# Designing a minibinder for an acidic, partly greasy surface

A surface that mixes carboxylates with hydrophobic side chains poses an awkward problem. Covering the greasy parts is favorable, but it also strips water from nearby charges, which then need new partners. One site on the bacterial UPF0225 protein CVT68_02440 has this character, with an aspartate-rich loop beside strands carrying acidic, aliphatic and aromatic residues.

Target sequence: MTTLPCPCGSGMGYARCCRPSVRGYATAATAEALMRSRYTAYVRRDAEYLLRTWHPSTAPDSVDVDDAVWLGLEVLATDAGGADDATGSVTFVARYQLPGGALEELRETSRFVREQGEWLYLYGDVD

Starting binder: QREYSVKELFRYLRKLGAPISDLRFLLRIKRAYEEAGYSDREFIRRNKKRIARKLRRLYRRYRRKGKEPPFY

Predicted complex (target, then binder):
Amino acid sequence: MTTLPCPCGSGMGYARCCRPSVRGYATAATAEALMRSRYTAYVRRDAEYLLRTWHPSTAPDSVDVDDAVWLGLEVLATDAGGADDATGSVTFVARYQLPGGALEELRETSRFVREQGEWLYLYGDVD
Amino acid sequence: QREYSVKELFRYLRKLGAPISDLRFLLRIKRAYEEAGYSDREFIRRNKKRIARKLRRLYRRYRRKGKEPPFY
């Protein structure tokens, strides 16, 4: 397959969307870009990327990535989080399915901070 | 003394590294409890065994690494 669509649903190919962030070649320029890359990390079960992008004040010691299959992401709103902002939030719906289970949704407003030029996930509130 | 909310419990479980499978009961059952008029306190109390089981599993992971879980 010559072009793999990005799991985050941006409409871009993975190589030009989330892959540079996930592989460590670049940092996300905005809170939304970080959120999309972290969703992609859940799709790929990349616990190390999730921890690397988590603010140390709220980060777990490890992330348990289970058998969930992530089936789609829709970003509903952002507040701040641009390239020159210090904070931002992203409200989204992510769809998932556990083995043998029905399709389910996670609706969350995630909060982000930018420190020393890098966006970090702080915490999320479910709706 | 501060009462726990479902949002605060969700944040804490995330701070413990909980997967979505451990969090989904909060997402599914909370809506039904809110529709029936239950507060977050009542929800947490009625689901105390399930919440405790999930916390014990997450705490065991920390202990296997020789660490203490973060403060709630």

Nothing here was measured; every structure and every effect on binding was predicted.

The starting binder had three helices. Helices 1 and 2 met the target's strands, while the turn between them, the start of helix 2 and the end of helix 3 met its acidic loop. Each mutant was made from the best design so far, the baseline, and mutations were kept only if the mutant improved on it. Residues belong to the binder unless identified as the target's.

## 1. F10D+K15E+L27A

This mutant was predicted to diminish binding sharply. F10 and L27 had rested against target L106 and V126, while K15 only grazed the target's loop. No reliable complex emerged. Replacing hydrophobic cover with a charge and a methyl group was a plausible cause, though no mutation was tested alone.

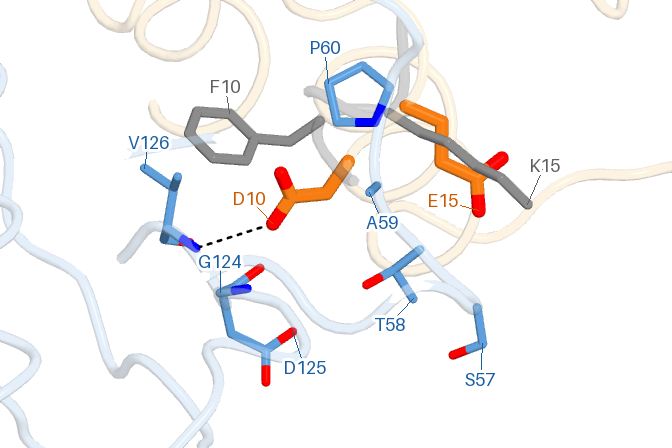
F10D and K15E near target T58, P60 and V126, with old side chains gray, new ones orange and target residues blue. These views use one predicted model apiece and draw its polar contacts as dashes; the text counts only contacts that most of the models share.

## 2. F10G+K15L+K67H

Predicted binding fell steeply, and the binder could not be placed with confidence. Glycine removed the ring that had covered target L106 and V126 and may have loosened helix 1. Histidine, usually neutral, was also an unlikely substitute in K67's salt bridge to target D61.

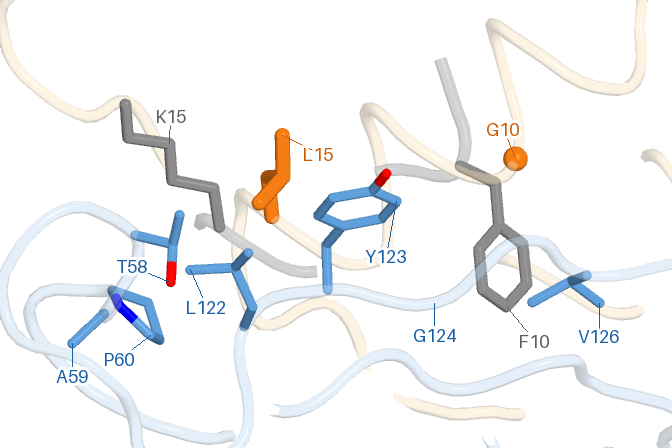
K15L and F10G beside target T58, P60, Y123 and V126.

## 3. R14I+G17L+I20F

These mutations were predicted to diminish binding greatly, leaving no trustworthy pose. Isoleucine could not reproduce R14's salt bridge to target E108 or its hydrogen bond to target Y121. Bulk was also added at G17, whose backbone had bonded to that of target D64, and at I20, which had touched target W70 and Y96. Any of these changes could have contributed.

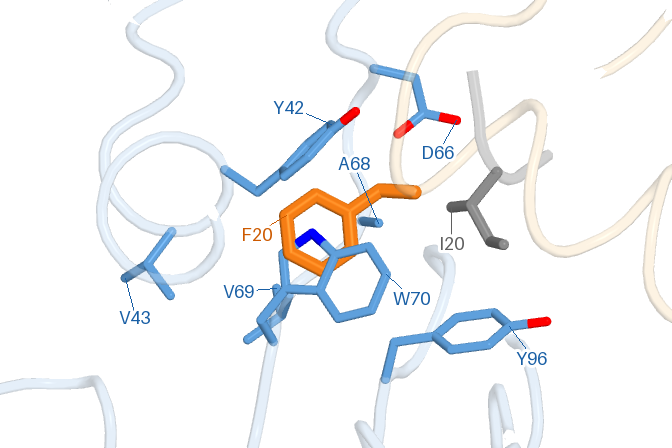
I20F laid onto the earlier pose, near target Y42, W70 and Y96.

## 4. R11K+L27H

A large loss of binding was predicted for this pair. R11 had lain against target Y123 and paired with target D125. Lysine kept the charge but lacked the flat guanidinium group, while histidine brought polarity to a position facing target L106 and V126. Without a dependable structure, both explanations remained tentative.

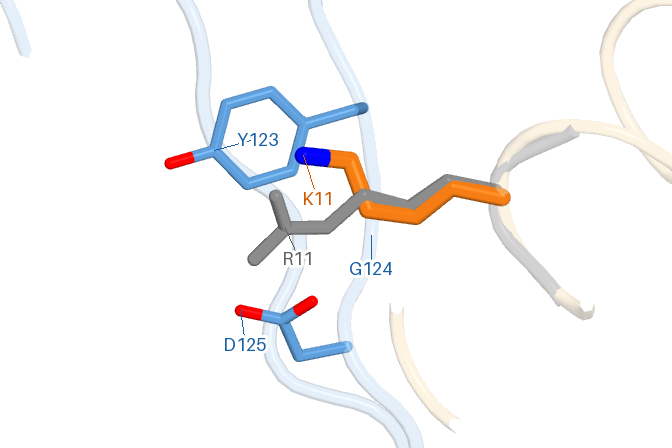
R11K overlaid on the earlier pose, with target Y123, G124 and D125.

## 5. L16A+Y62R+K67R

The combination was predicted to diminish binding severely and gave no convincing complex. Y62 and K67 had both engaged target D61, and L16 had brushed target P60 and S62. Extra positive charge near the acidic loop apparently did not make up for losing the leucine and the aromatic ring.

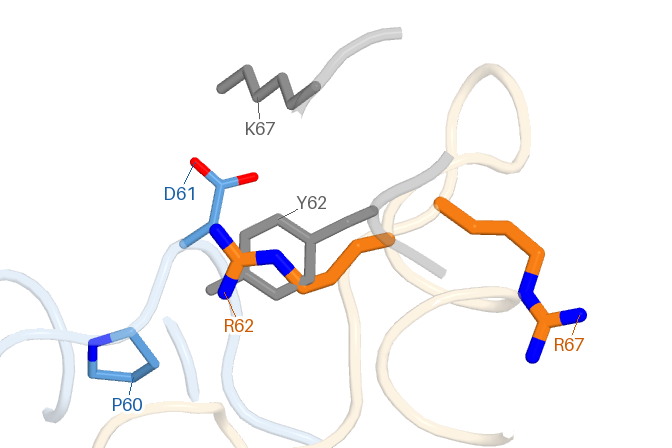
Y62R and K67R placed on the earlier pose, beside target P60 and D61.

## 6. K15R+L27M

This pair was predicted to boost binding and became the baseline. Where K15 had only skimmed the loop, R15 settled against target T58. M27 kept leucine's contacts with target L106 and V126, and F10 gained one with target G124. Arginine's longer reach may have helped, but the two mutations were not separated.

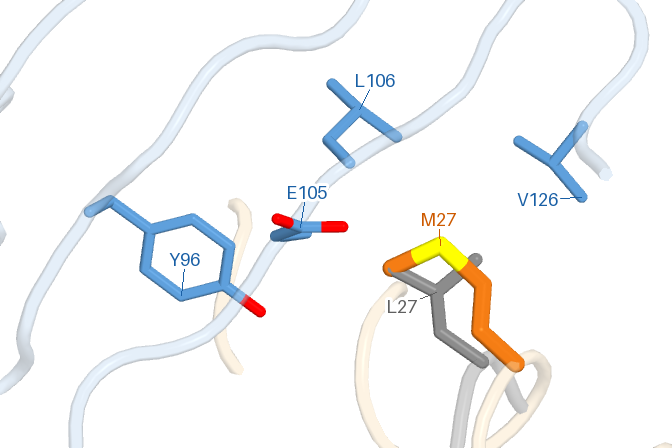
L27M among target Y96, E105, L106 and V126.

## 7. I20Y

On its own, I20Y was predicted to boost binding greatly, and it was carried forward. At the start of helix 2, isoleucine had contacted target W70, Y96 and L106. Tyrosine instead lay against target Y42, L106, E108 and V126, hydrogen-bonding to that glutamate and, through its backbone, to target D66. A ring tipped with a hydroxyl probably suited this mixed patch, covering nonpolar atoms while giving a carboxylate a partner.

Its neighbors adjusted too. L23 took up contact with target V126, while F10 left target G124 and V126. R14 lost touch with target W54 and hydrogen-bonded to target Y42, despite approaching the like charge of target R38.

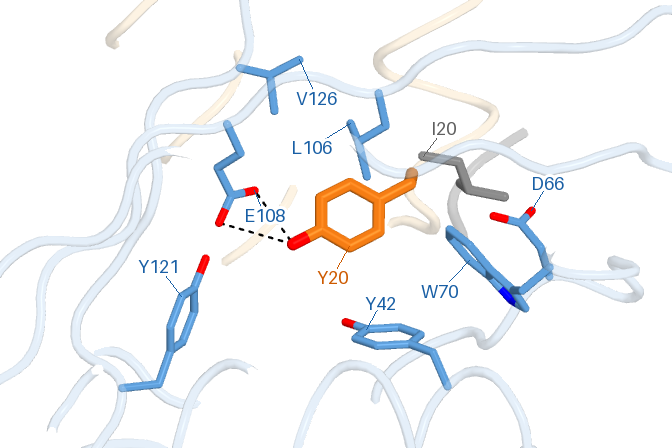
I20Y with target Y42, D66, W70, L106, E108 and V126.

## 8. G17Q+R24M+K67R

Binding was predicted to diminish drastically, with no credible pose. R24 had stretched along target Y96, E105 and L106, forming a salt bridge to target E104 and a hydrogen bond to the backbone of target E105. Methionine could supply neither polar interaction, and glutamine may have strained the glycine turn beside target D64.

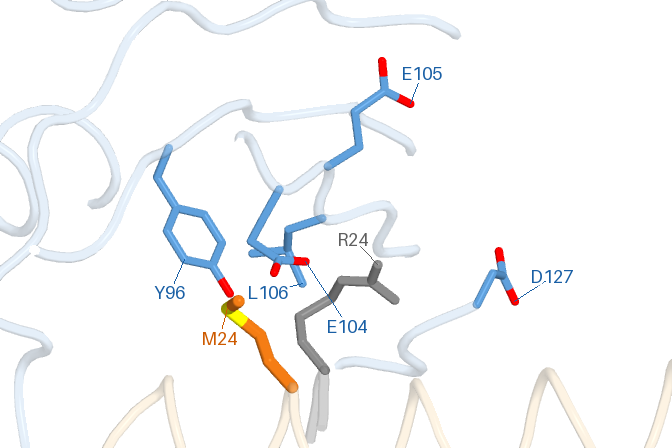
R24M superimposed on the earlier pose, near target Y96, E104, E105 and L106.

## 9. K67R

Alone, K67R was predicted to leave binding about the same, so it was not kept. In the binder's tail, arginine preserved lysine's salt bridge to target D61, although K65 lost its own and K7 left target D125. This suggested that the other mutations were the main trouble in mutants 5 and 8.

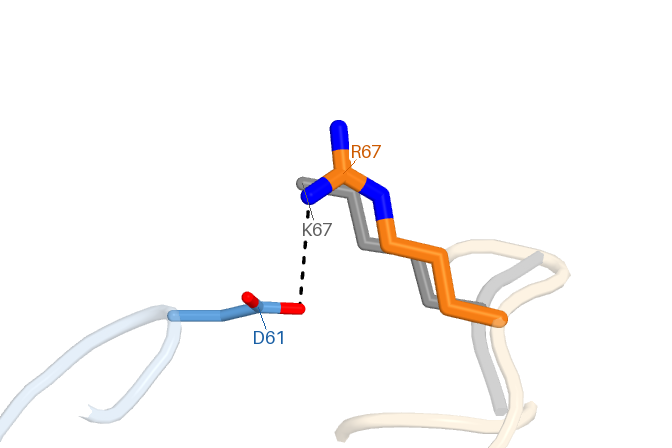
K67R next to target D61.

## 10. G17I+K65H

This mutant was predicted to diminish binding heavily, and its placement was uncertain. K65 had paired with target D61 and hydrogen-bonded to target S62, while G17 had made the backbone link to target D64. Branched isoleucine may not have fitted that turn. Leucine, glutamine and isoleucine at position 17 had now all accompanied large losses, though always alongside other mutations.

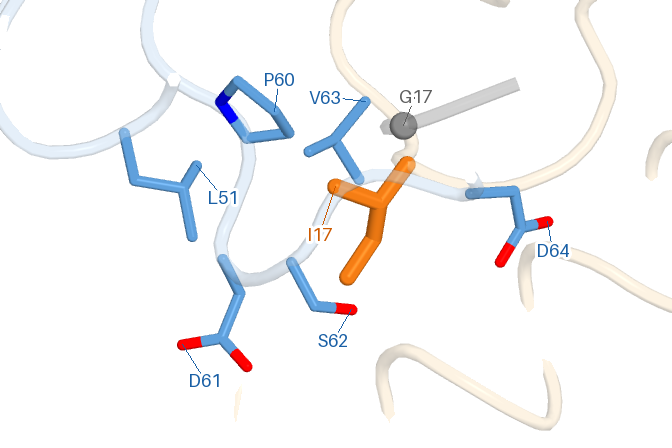
G17I laid onto the earlier pose, near target D61, S62, V63 and D64.

## 11. D22E

Adding one methylene was predicted to diminish binding. Neither residue at this helix 2 position made lasting contact with the target. Yet G17 lost its backbone hydrogen bond to target D64, and Y20 and S21 lost theirs to target D66. New packing by P19, S21 and R24 apparently did not compensate. D22 may have helped shape the start of the helix, positioning its neighbors indirectly.

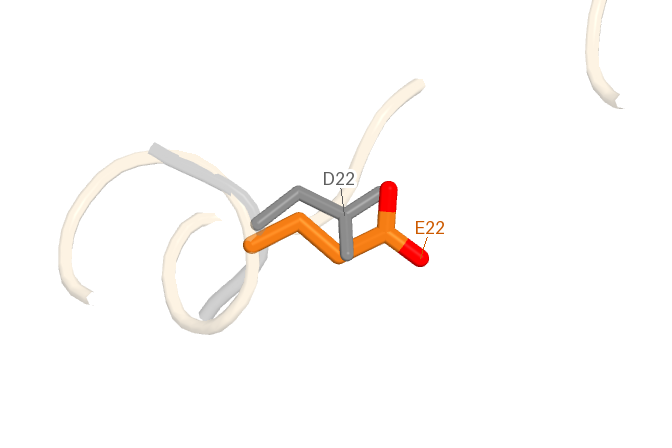
D22E, with no target residue close enough to draw.

## 12. R15K+Y20N+R61E

Predicted binding dropped far below the baseline, and the binder adopted a different pose. R15 had engaged target S57 and T58, Y20 the patch around target E108, and R61 target S62 and D64. None of their replacements held on to the target. Asparagine was probably too small to stand in for tyrosine, and glutamate may have been repelled by the acidic loop.

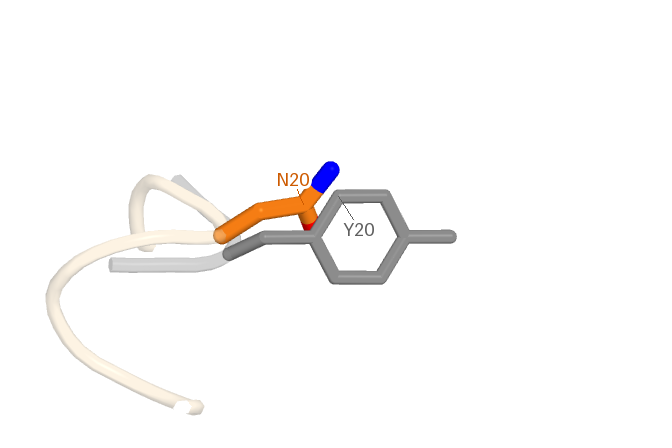
Y20N, with the old binder laid onto the new pose and no target residue near enough to show.

## 13. E3L+M27L+A36E

Together, these mutations were predicted to boost binding, and all entered the baseline. Position 27 returned to leucine and touched target D127, as methionine had by this stage. Positions 3 and 36 had no persistent target contact before or after. The contacts did not explain the gain.

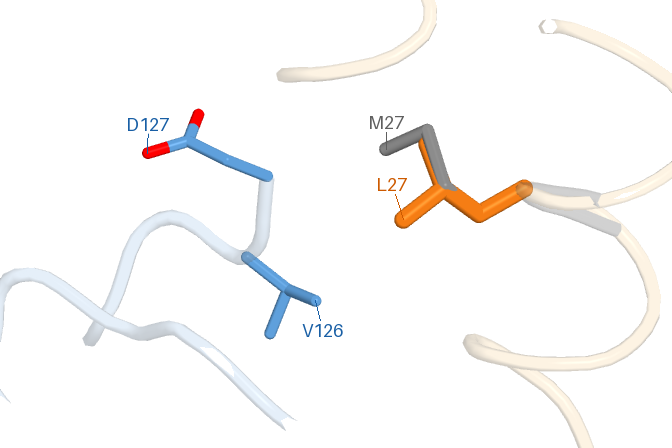
M27L beside target V126 and D127.

## 14. L16Y+Y20I

The pair was predicted to diminish binding markedly, and no well-defined complex resulted. Restoring isoleucine removed the ring and the hydroxyl that had engaged target E108. Tyrosine at the end of helix 1, where leucine had lightly touched target P60 and S62, did not compensate and may have added crowding.

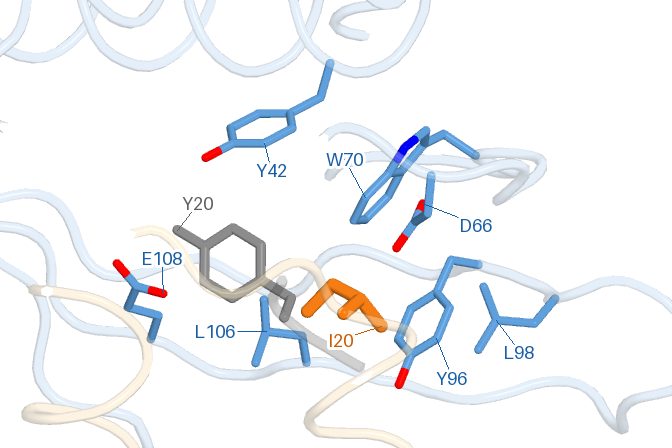
Y20I near target Y42, W70, Y96, L106 and E108.

## 15. L23D+R24E

Placing these acids in helix 2 was predicted to diminish binding sharply. L23 had covered target V126, and R24 had paired with target E104. No reliable pose was found, but the likely costs were a charge against a hydrophobic residue and a salt bridge turned into repulsion.

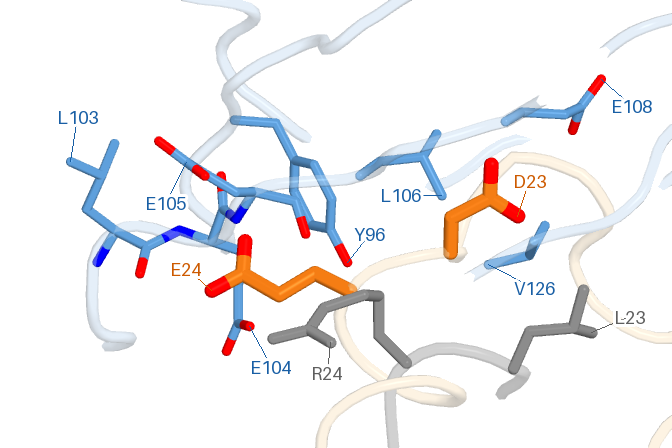
R24E and L23D overlaid on the earlier pose, with target E104, L106, E108 and V126.

## 16. Y20I+R31K

A steep decline in binding was predicted. I20 went back to target W70 and Y96, abandoning tyrosine's contacts, and K31 lost arginine's hydrogen bond to the backbone of target D127. F10 replaced L23 against target V126, and R14 returned to target E108 and Y121. This near reversal of mutant 7 pointed to the missing tyrosine, although R31K may have contributed.

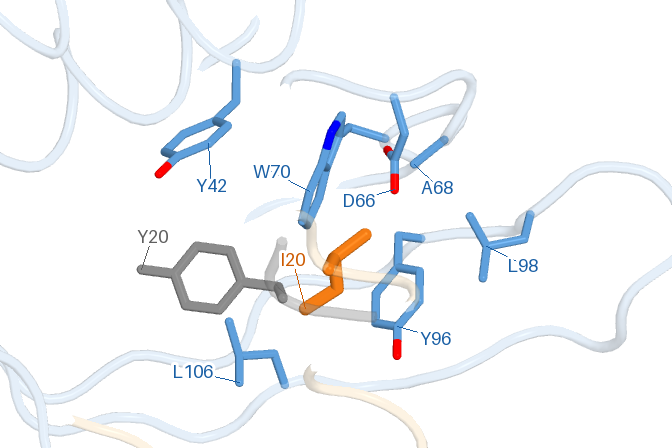
Y20I among target Y42, D66, W70, Y96 and L106.

## 17. R11Y+S21N+L23M

This set was predicted to diminish binding greatly. Y11 still lay against target Y123 but lost the salt bridge to target D125. N21 exchanged serine's hydrogen bonds to target D66 for contacts with target Y96 and L98, while M23 stayed on target V126. Y20's backbone bond to target D66 and R61's salt bridge to target D64 also disappeared. The looser hold on the loop may have outweighed gains such as K7's new salt bridge to target D125.

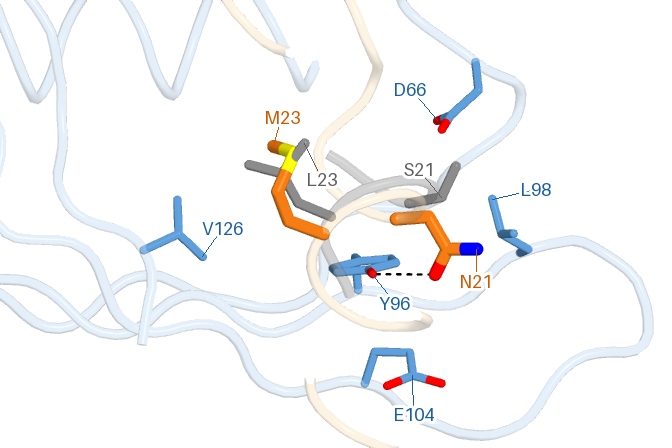
S21N and L23M with target D66, Y96, L98 and V126.

## 18. K48R+F71K

Predicted binding was essentially unchanged, and the baseline stood. Position 48 in helix 3 and position 71 in the tail formed no stable target contacts in either version, consistent with the neutral result.

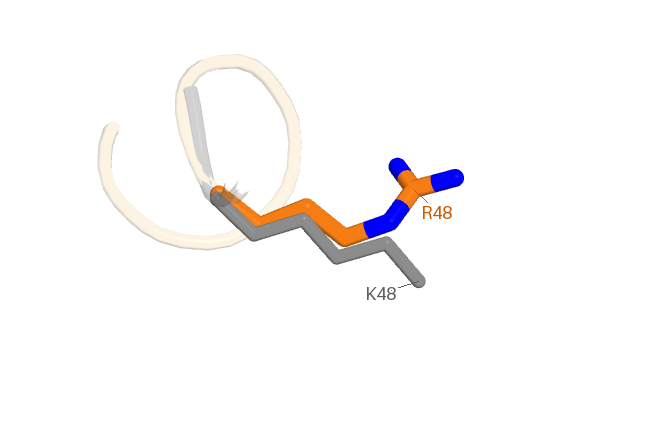
K48R, with no target residue within drawing distance.

## The final design

Mutant 13 was the best overall. It differed from the start by E3L+K15R+I20Y+A36E and was predicted to bind far better, with a confidently modelled interface.

Final binder: QRLYSVKELFRYLRRLGAPYSDLRFLLRIKRAYEEEGYSDREFIRRNKKRIARKLRRLYRRYRRKGKEPPFY

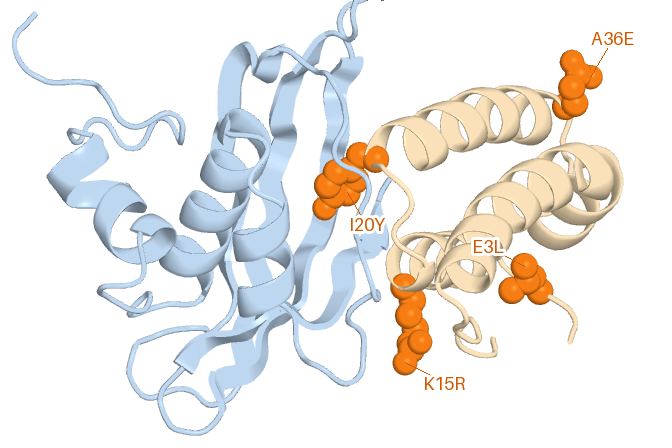
The final complex, with the target pale blue, the binder pale orange and the side chains changed by E3L+K15R+I20Y+A36E as orange spheres.

## What this target wants

The predictions most clearly favored tyrosine at binder position 20, covering target Y42, L106 and V126 while hydrogen-bonding to target E108. Around it, they favored small G17 and S21, which bonded to target D64 and D66, and aspartate over glutamate at position 22. Hydrophobic side chains suited positions 23 and 27.

The favored design met the remaining acids with positive charge: R11 for target D125, R24 and R28 for target E104, R61 for target D64, and K65 and K67 for target D61. Arginine served about as well at position 67. R14, R15 and R31 added hydrogen bonds.

With less certainty, since these mutations came in groups, the predictions argued against bulk at position 17, removing the ring at position 10, polar residues at 23 or 27, and neutralizing or reversing the charges that faced the target's carboxylates.